A lysine on one of the target's helices stands out at this site: the binder's CDR3 meets it with backbone hydrogen bonds, a salt bridge and side-chain packing. Beside it lies a hydrophobic patch formed by helices, strands and loops. The target is an ABM domain-containing protein from Bacillales, and the binder is a nanobody. All structures here are computed, and whether an edit helps or hurts binding is a prediction that no experiment has checked.

Target sequence: MKNEQYVMELVLFKLKEGTDKDSFHKAAAELSDALQTQLPGFKERQLLHTSDETQWTDIVYWSDMQMAVAAMEKLKSVPAFQTFASMIDSKDIHLLHLIPVNLET

Starting nanobody: QVQLQESGGGLVQPGGSLRLSCIASGRTSSVNIYGWFRQVPGKERTFVSGIDRRNGSTYYVNSVKGRFTISRDRAKNTVYLQMNSLKPEDTAVYYCAALVPLSPEDYWGQGTQVTVSS

Here is the predicted structure of the unmutated complex.
């Protein structure tokens, strides 16, 4: 794309002990719908886990840094986010806002 | 679990400067970003500037870039917003915030009024 400015939000986390995976997948999908319809600057999302499902990564792309940081606050009032976050172990959450590096040859 | 206390607001003429301070205490290790937000009566609180607690990266809304500078004194656990070249449109209540990832709550100060008027 000729405008490659974006911000990648990378969040590493674990689920609370005993979390039902089907419930978590449903909550994650509802959050994706809310991101798409309610959050300015949302571009796309990819939710991933390690093969043993013990470590999760949520990758969200934003149009710029202002939108990415503002979304952290705006999401607190979104019911889908509240449900999603309630399933996550609050220990050892790591969040980064990352800028792409141009690796032209 | 994070307490924030702002200071430094006031009345200033257009083109003037103010420095806001925010002292953070409590369980601050969970904070990802310390931020400044502002709110005009009857409107939503909007993002102004932020600083990453761990790596010190800074963020600004376009309307304040080049005029506002966020910084942090780690030893005093204090976040500053230096506001230069102030305009009437910067008039608002400014809130210090501590943004916690994947948490149902963020933490907020009580706000400090900034008024830019001739």
């Amino acid at each position: 794309m000729k405008n490659e400015q974006y911000v990648m939000e990378l969040v590493l986390f674990k689920l609370k002990e005993g979390t039902d995976k089907d419930s978590f997948h449903k909550a994650a999908a509802e959050l994706s719908d809310a991101l798409q319809t309610q959050l300015p600057g949302f571009k796309e999302r990819q939710l991933l886990h390690t093969s043993d499902e013990t470590q999760w990564t949520d990758i969200v792309y934003w149009s710029d840094m202002q939108m990415a940081v503002a979304a952290m606050e705006k999401l607190k009032s979104v019911p889908a986010f509240q449900t999603f976050a309630s399933m996550i172990d609050s220990k050892d959450i790591h969040l980064l806002h990352l800028i792409p590096v141009n690796l032209e040859t | 679990q994070v307490q924030l206390q702002e200071s430094g607001g006031g009345l200033v003429q257009p083109g003037g400067s103010l420095r806001l301070s925010c002292i953070a205490s409590g369980r601050t290790s969970s904070v990802n970003i310390y931020g400044w937000f502002r709110q005009v009566p009857g409107k939503e609180r909007t993002f102004v500037s932020g600083i990453d607690r761990r790596n010190g990266s800074t963020y600004y809304v376009n309307s304040v870039k080049g005029r506002f500078t966020i910084s942090r004194d780690r030893a005093k656990n204090t976040v500053y917003l230096q506001m230069n070249s102030l305009k009437p449109e910067d008039t608002a209540v400014y809130y210090c915030a501590a943004l916690v990832p994947l948490s149902p709550e963020d933490y907020w100060g009580q706000g400090t009024q900034v008024t830019v008027s001739s």

Numbering runs sequentially along each chain and follows no antibody scheme. That lysine is the target's Lys76, and the patch includes its Val11, Phe13, Phe84, Ile88, Ile93 and Leu95. The nanobody reaches the patch with CDR3, while its framework lies along the target's helical stretch from Met65 to Lys74. Every edit is made in the nanobody, and the starting sequence is the initial running best.

The first design carries S103E in CDR3, where the serine's backbone hydrogen-bonds to the target's Lys76. Predicted binding is weaker. Glutamate keeps the backbone bond but forms no salt bridge with the lysine. Elsewhere, the binder's Leu102 picks up the target's Phe81, and its Asn32 loses a hydrogen bond to the backbone of the target's Leu95. The added charge seems to find no partner to repay the disturbance.

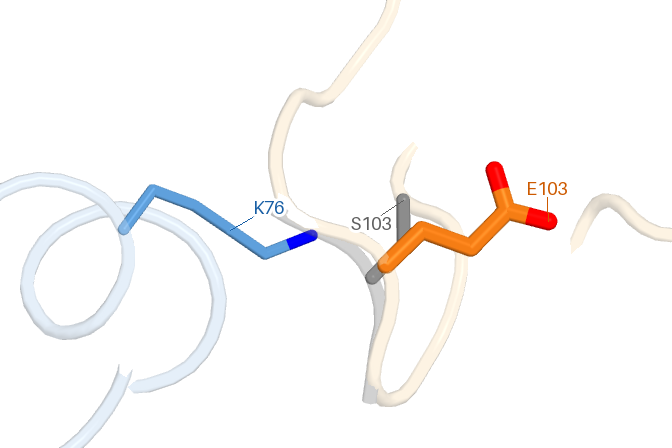
S103E beside the target's Lys76, with the old side chain in gray, the new one in orange and target residues in blue. Each close-up shows one of several predicted models, with close polar atoms joined by dashes; only those that persist from model to model count as bonds in the text.

The next design pairs I33N with S103N. Ile33, in CDR1, rests against the target's Val69, and Ser103 has its backbone bond to Lys76. The modelled interface deteriorates. Asn103 keeps that bond, but Asn33 leaves Val69 and only grazes the target's Met72 and His97. The binder's Asn32 loses Met72, and its Leu102 trades Phe84 for Phe81. A polar amide is probably a poor substitute against a valine, though the two edits cannot be separated.

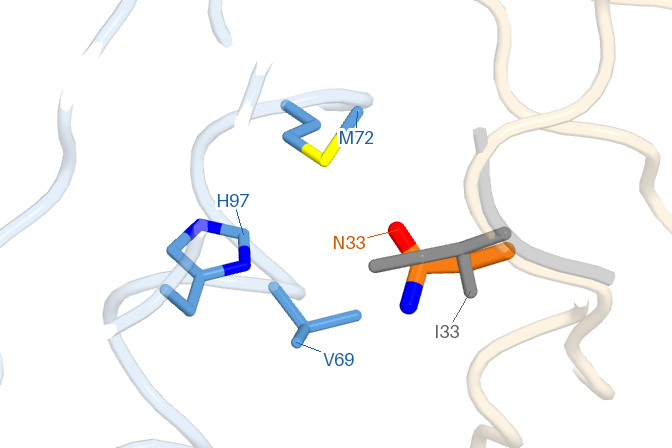
I33N with the target's Val69, Met72 and His97.

D106Q replaces the CDR3 aspartate that lies against the target's Lys76 and forms a salt bridge with it. Predicted affinity is much lower. The variant cannot be placed on the target with confidence, so there are no new contacts to read. Glutamine both removes the charge and adds a methylene, and this design alone cannot say which matters.

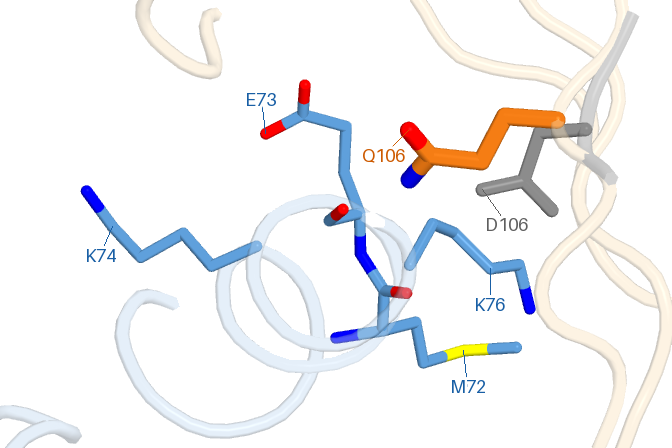
D106Q, laid onto the earlier design's pose, with the target's Met72, Glu73, Lys74 and Lys76.

V31T alters a CDR1 valine that has no consistent contact with the target. Predicted binding is essentially unchanged, and the running best keeps valine. Threonine makes no lasting contact either, which likely explains the indifference. The binder's Asn62 and Ser103 lose their backbone bonds and its Leu102 loses Phe84, all without evident cost, a caution against leaning on any one small shift in contacts.

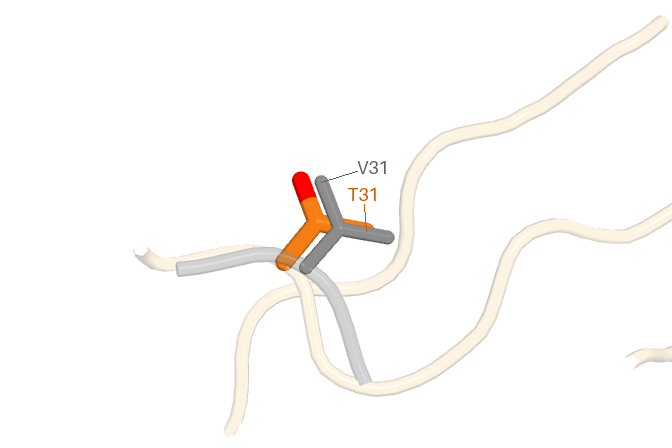
V31T, with no target residue near enough to be drawn.

In CDR2, Y59W enlarges an aromatic residue that sits against the target's Met65 and Val69. Predicted affinity decreases. Tryptophan touches the same residues, and the only addition is between the binder's Leu102 and Phe81. The bigger ring may be awkward to fit against this helix, but the contacts do not explain the decline.

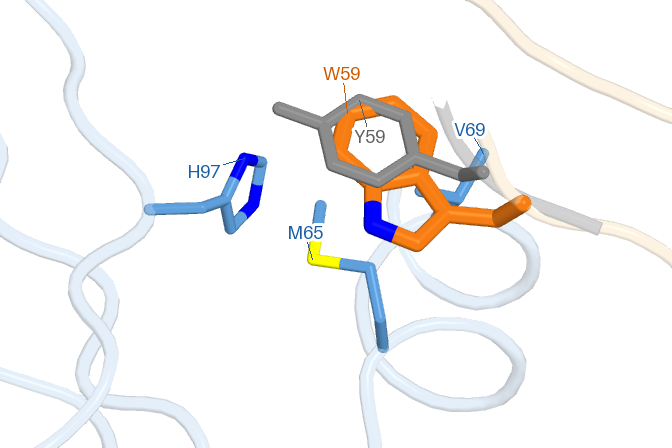
Y59W with the target's Met65, Val69 and His97.

L102W changes the CDR3 leucine that nestles among the target's Val11, Phe13, Phe84, Ile88 and Ile93. Here predicted binding is far weaker, and no reliable binding arrangement emerges. These residues form a hydrophobic pocket that leucine appears to fill well already. A rigid indole is presumably too large for it, however suitable its chemistry.

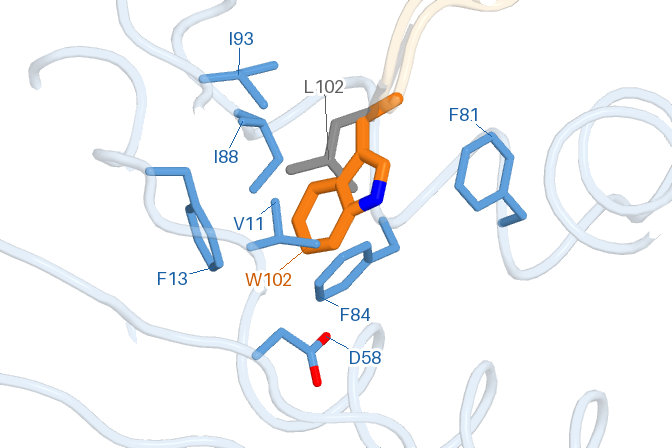
L102W with the target's Val11, Phe13, Asp58, Phe81, Phe84, Ile88 and Ile93.

Another design combines I33P in CDR1 with P101F in CDR3. Ile33 contacts the target's Val69, and Pro101 lies on its Ile93 and Leu95. The modelled interface deteriorates sharply. Phe101 keeps the proline's partners and also reaches Glu9, Val11 and Met72, while Pro33 moves from Val69 to Met72. The neighbouring Asn32 of the binder loses its hold on both Met72 and Leu95, hydrogen bond included. Proline may distort CDR1, or the phenyl ring may crowd it, and the blame cannot be assigned to either.

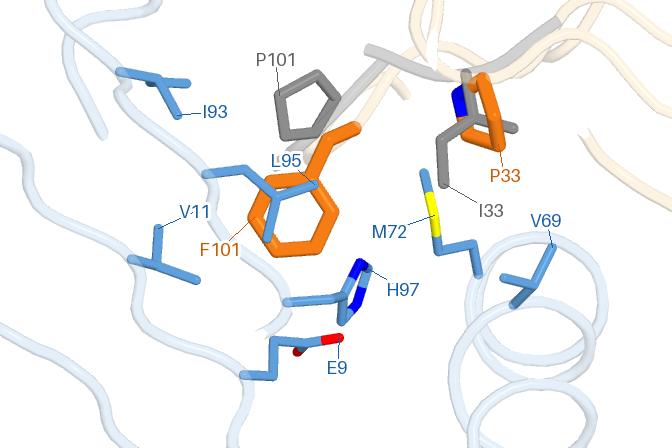
P101F and I33P with the target's Glu9, Val11, Val69, Met72, Ile93, Leu95 and His97.

E105S and D106N together remove two negative charges from CDR3. Glu105 only brushes the target's Lys76, whereas Asp106 lies against it and makes the salt bridge. Predicted affinity increases, and this design becomes the running best, with both edits carried forward.

Ser105 remains marginal. Asn106 gives up the salt bridge but stays against Lys76, and it now hydrogen-bonds to the target's Glu73 and the backbone of Met72. The gain comes even though the binder's Phe37 loses Glu73, its Tyr59 loses Val69 and its Asn62 loses a backbone bond to Gln66. An amide can donate hydrogen bonds where a carboxylate cannot, and less negative charge near Glu73 may also help. Since glutamine fared so badly at position 106, the shorter reach of asparagine probably matters too. Still, neither edit is tested alone, so the credit belongs to the pair.

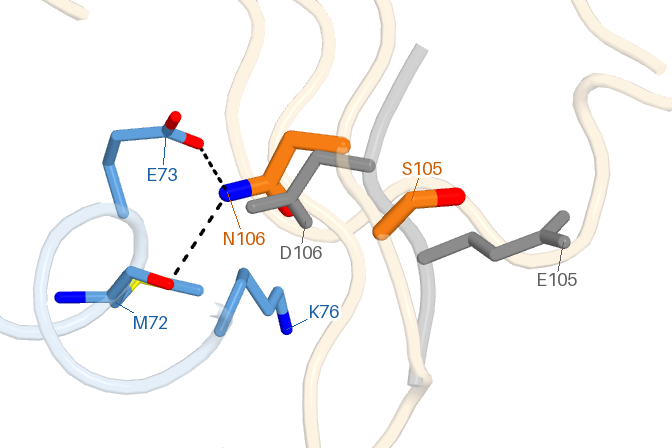
D106N and E105S with the target's Met72, Glu73 and Lys76.

Y59N shrinks the CDR2 tyrosine, which in the running best touches only the target's Met65. Predicted affinity holds about level, and the edit is not kept. Asparagine maintains the Met65 contact. Taken with the tryptophan result, this suggests that the position needs no ring in this background and gains nothing from extra bulk.

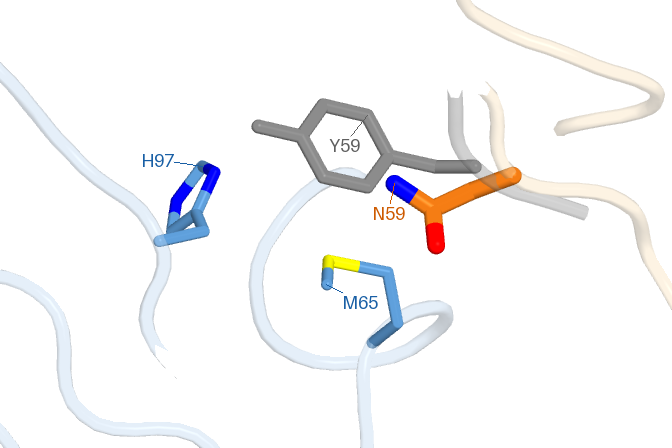
Y59N with the target's Met65 and His97.

L99T puts a small polar residue in place of the CDR3 leucine that leans on the target's Met72. Predicted binding weakens greatly. The complex is too uncertain for its contacts to be described. Threonine is shorter and branches at the beta carbon, so it may fail to cover the methionine or may alter the course of the loop.

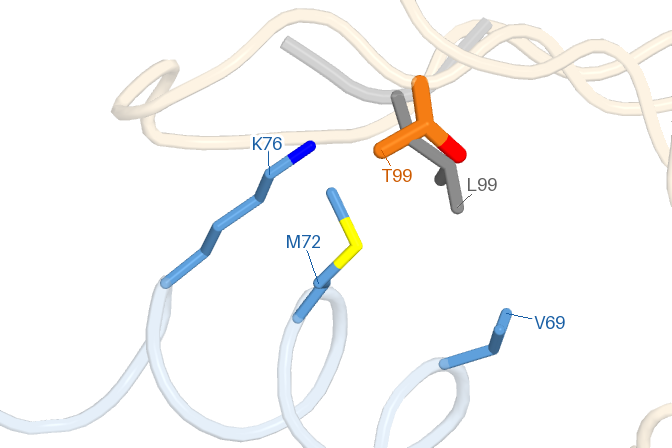
L99T with the target's Val69, Met72 and Lys76.

L99I swaps the same leucine, still against Met72, for its isomer. Predicted affinity falls steeply. Isoleucine does touch Met72, and no other contact changes, so the contacts offer no explanation. Hydrophobicity alone seems insufficient, and the beta branch shared with threonine may suit this part of CDR3 poorly.

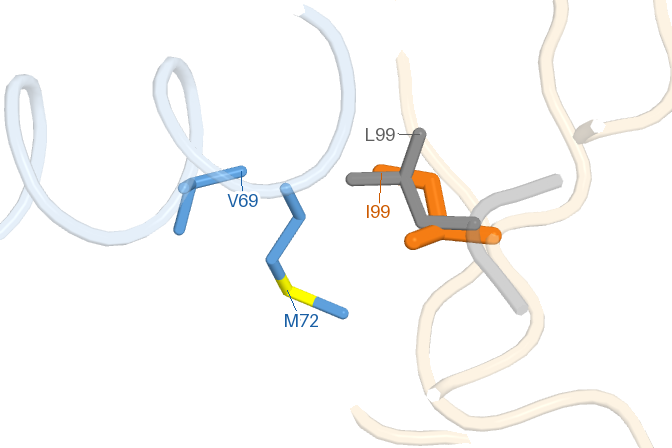
L99I with the target's Val69 and Met72.

With L99K, the leucine facing Met72 becomes a long, flexible, charged residue. Predicted binding is much weaker, and the modelling settles on no trustworthy complex. Lysine has no beta branch, but it would bring a positive charge into a nonpolar contact near the target's Lys76. The substitutions together suggest that this spot needs both leucine's shape and its nonpolar character.

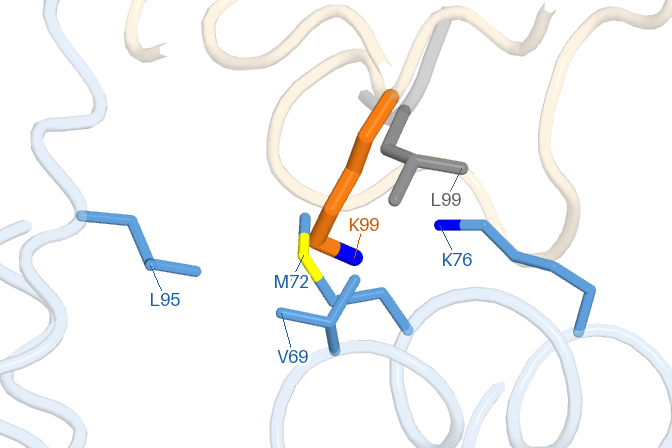
L99K, laid onto the earlier design's pose, with the target's Val69, Met72, Lys76 and Leu95.

R54N replaces a CDR2 arginine that hydrogen-bonds to the target's His94. The modelled interface improves, so Asn54 joins the running best. The asparagine has no persistent contact with the target, and nothing is gained elsewhere, which leaves the improvement unexplained by contacts. One possibility is that holding a long, flexible, charged side chain in place costs more than its hydrogen bond returns.

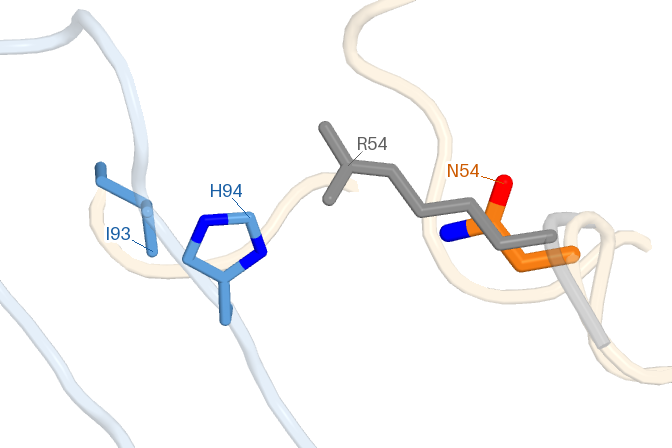
R54N with the target's Ile93 and His94.

I33V and S103E are then made together, trimming the isoleucine that meets the target's Val69 and replacing the serine whose backbone binds Lys76. Predicted affinity is lower. Val33 makes only glancing contact with Val69, Met72 and His97, and Glu103 again keeps the backbone bond without adding a salt bridge. The binder's Phe37 regains Glu73, but its Pro104 loses a backbone hydrogen bond that the running best makes to the target's Gln82. S103E was unfavorable alone in the starting design, so it could account for this result, and the cost of valine remains uncertain.

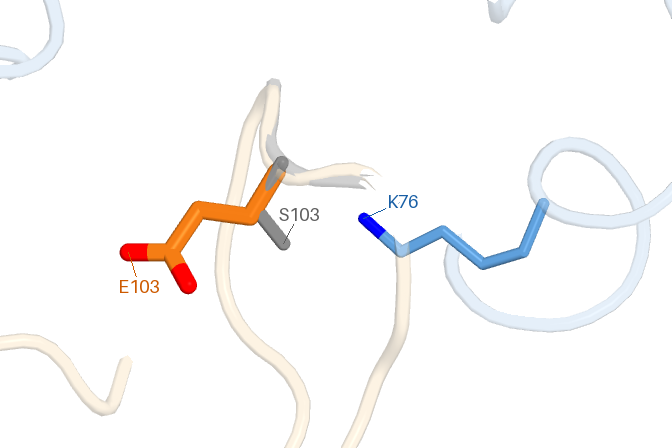
S103E beside the target's Lys76.

P101M places a flexible hydrophobic chain where the CDR3 proline touches the target's Ile93 and Leu95. There is little change in predicted binding, and proline stays. Methionine keeps Leu95, lets go of Ile93 and reaches Glu9, Val11 and Met72, while the binder's Asn32 loses its Met72 contact and its hydrogen bond to Leu95. Gains and losses plausibly cancel. Asn32 also suffered in the design containing Phe101, which hints that larger residues here compete with CDR1 for the same surface.

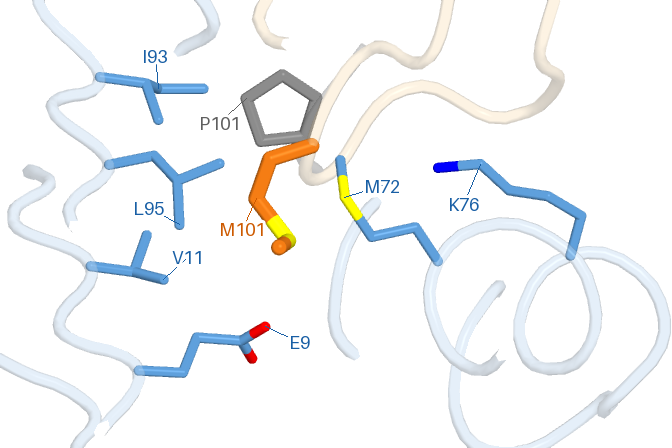
P101M with the target's Glu9, Val11, Met72, Lys76, Ile93 and Leu95.

P104Y exchanges the CDR3 proline whose backbone hydrogen-bonds to the target's Gln82. Predicted affinity decreases markedly. Tyrosine lies against Gln82, but the hydrogen bond is gone. Proline probably holds the loop in a shape that presents its backbone to the helix, a role that added aromatic surface does not replace.

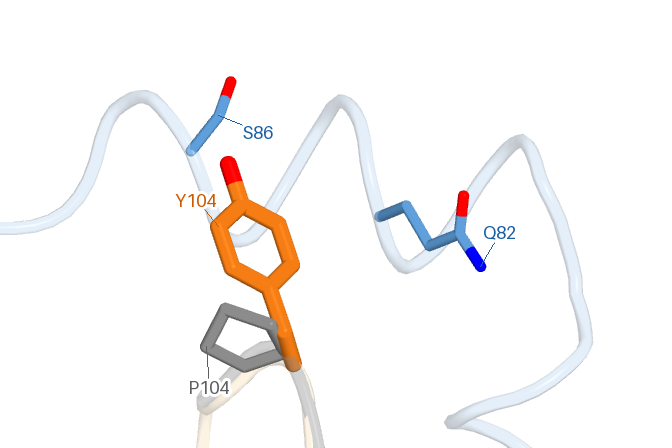
P104Y with the target's Gln82 and Ser86.

The best design overall carries R54N, E105S and D106N. Its predicted binding is far stronger than that of the starting nanobody, and its interface is modelled with confidence.

Final nanobody: QVQLQESGGGLVQPGGSLRLSCIASGRTSSVNIYGWFRQVPGKERTFVSGIDRNNGSTYYVNSVKGRFTISRDRAKNTVYLQMNSLKPEDTAVYYCAALVPLSPSNYWGQGTQVTVSS

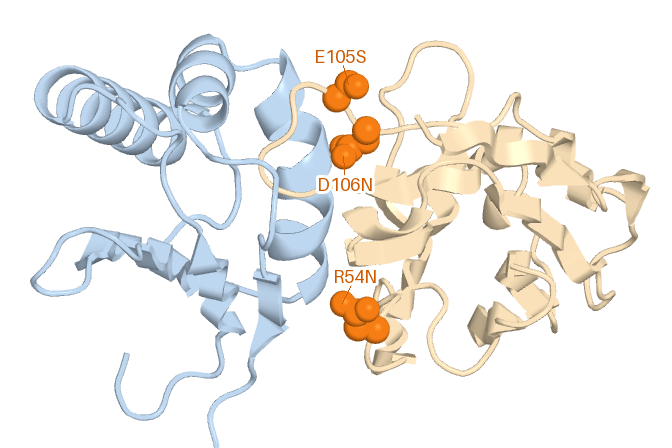
The whole final complex, with the target in pale blue, the binder in pale orange and the side chains that differ from the start as orange spheres.

For this target, the predictions favor a CDR3 with closely fitted nonpolar side chains. The binder's Leu102 fills the pocket formed by the target's Val11, Phe13, Phe81, Phe84, Ile88 and Ile93, and its Leu99 covers Met72. Around them, the binder's Pro104 supports a backbone bond to Gln82, and the backbones of Val100 and Ser103 engage Lys76. Next to that lysine, the favored combination is neutral: serine at 105 and, at 106, a short amide that bonds to the target's Glu73 and the Met72 backbone.

Outside CDR3, the preferred design keeps Ile33 against the target's Val69, although that position was never edited alone, and Asn32 against Leu95. It also retains the untested framework contacts of Glu44 with Lys74, Phe47 and Val61 with Gln66, and Trp108 with Glu73. Asparagine is favored over arginine at binder position 54, and there is some latitude for threonine at 31, asparagine at 59 and methionine at 101. The predictions argue against tryptophan at 59 or 102, beta-branched or charged residues at 99, glutamate at 103, tyrosine at 104 and glutamine at 106.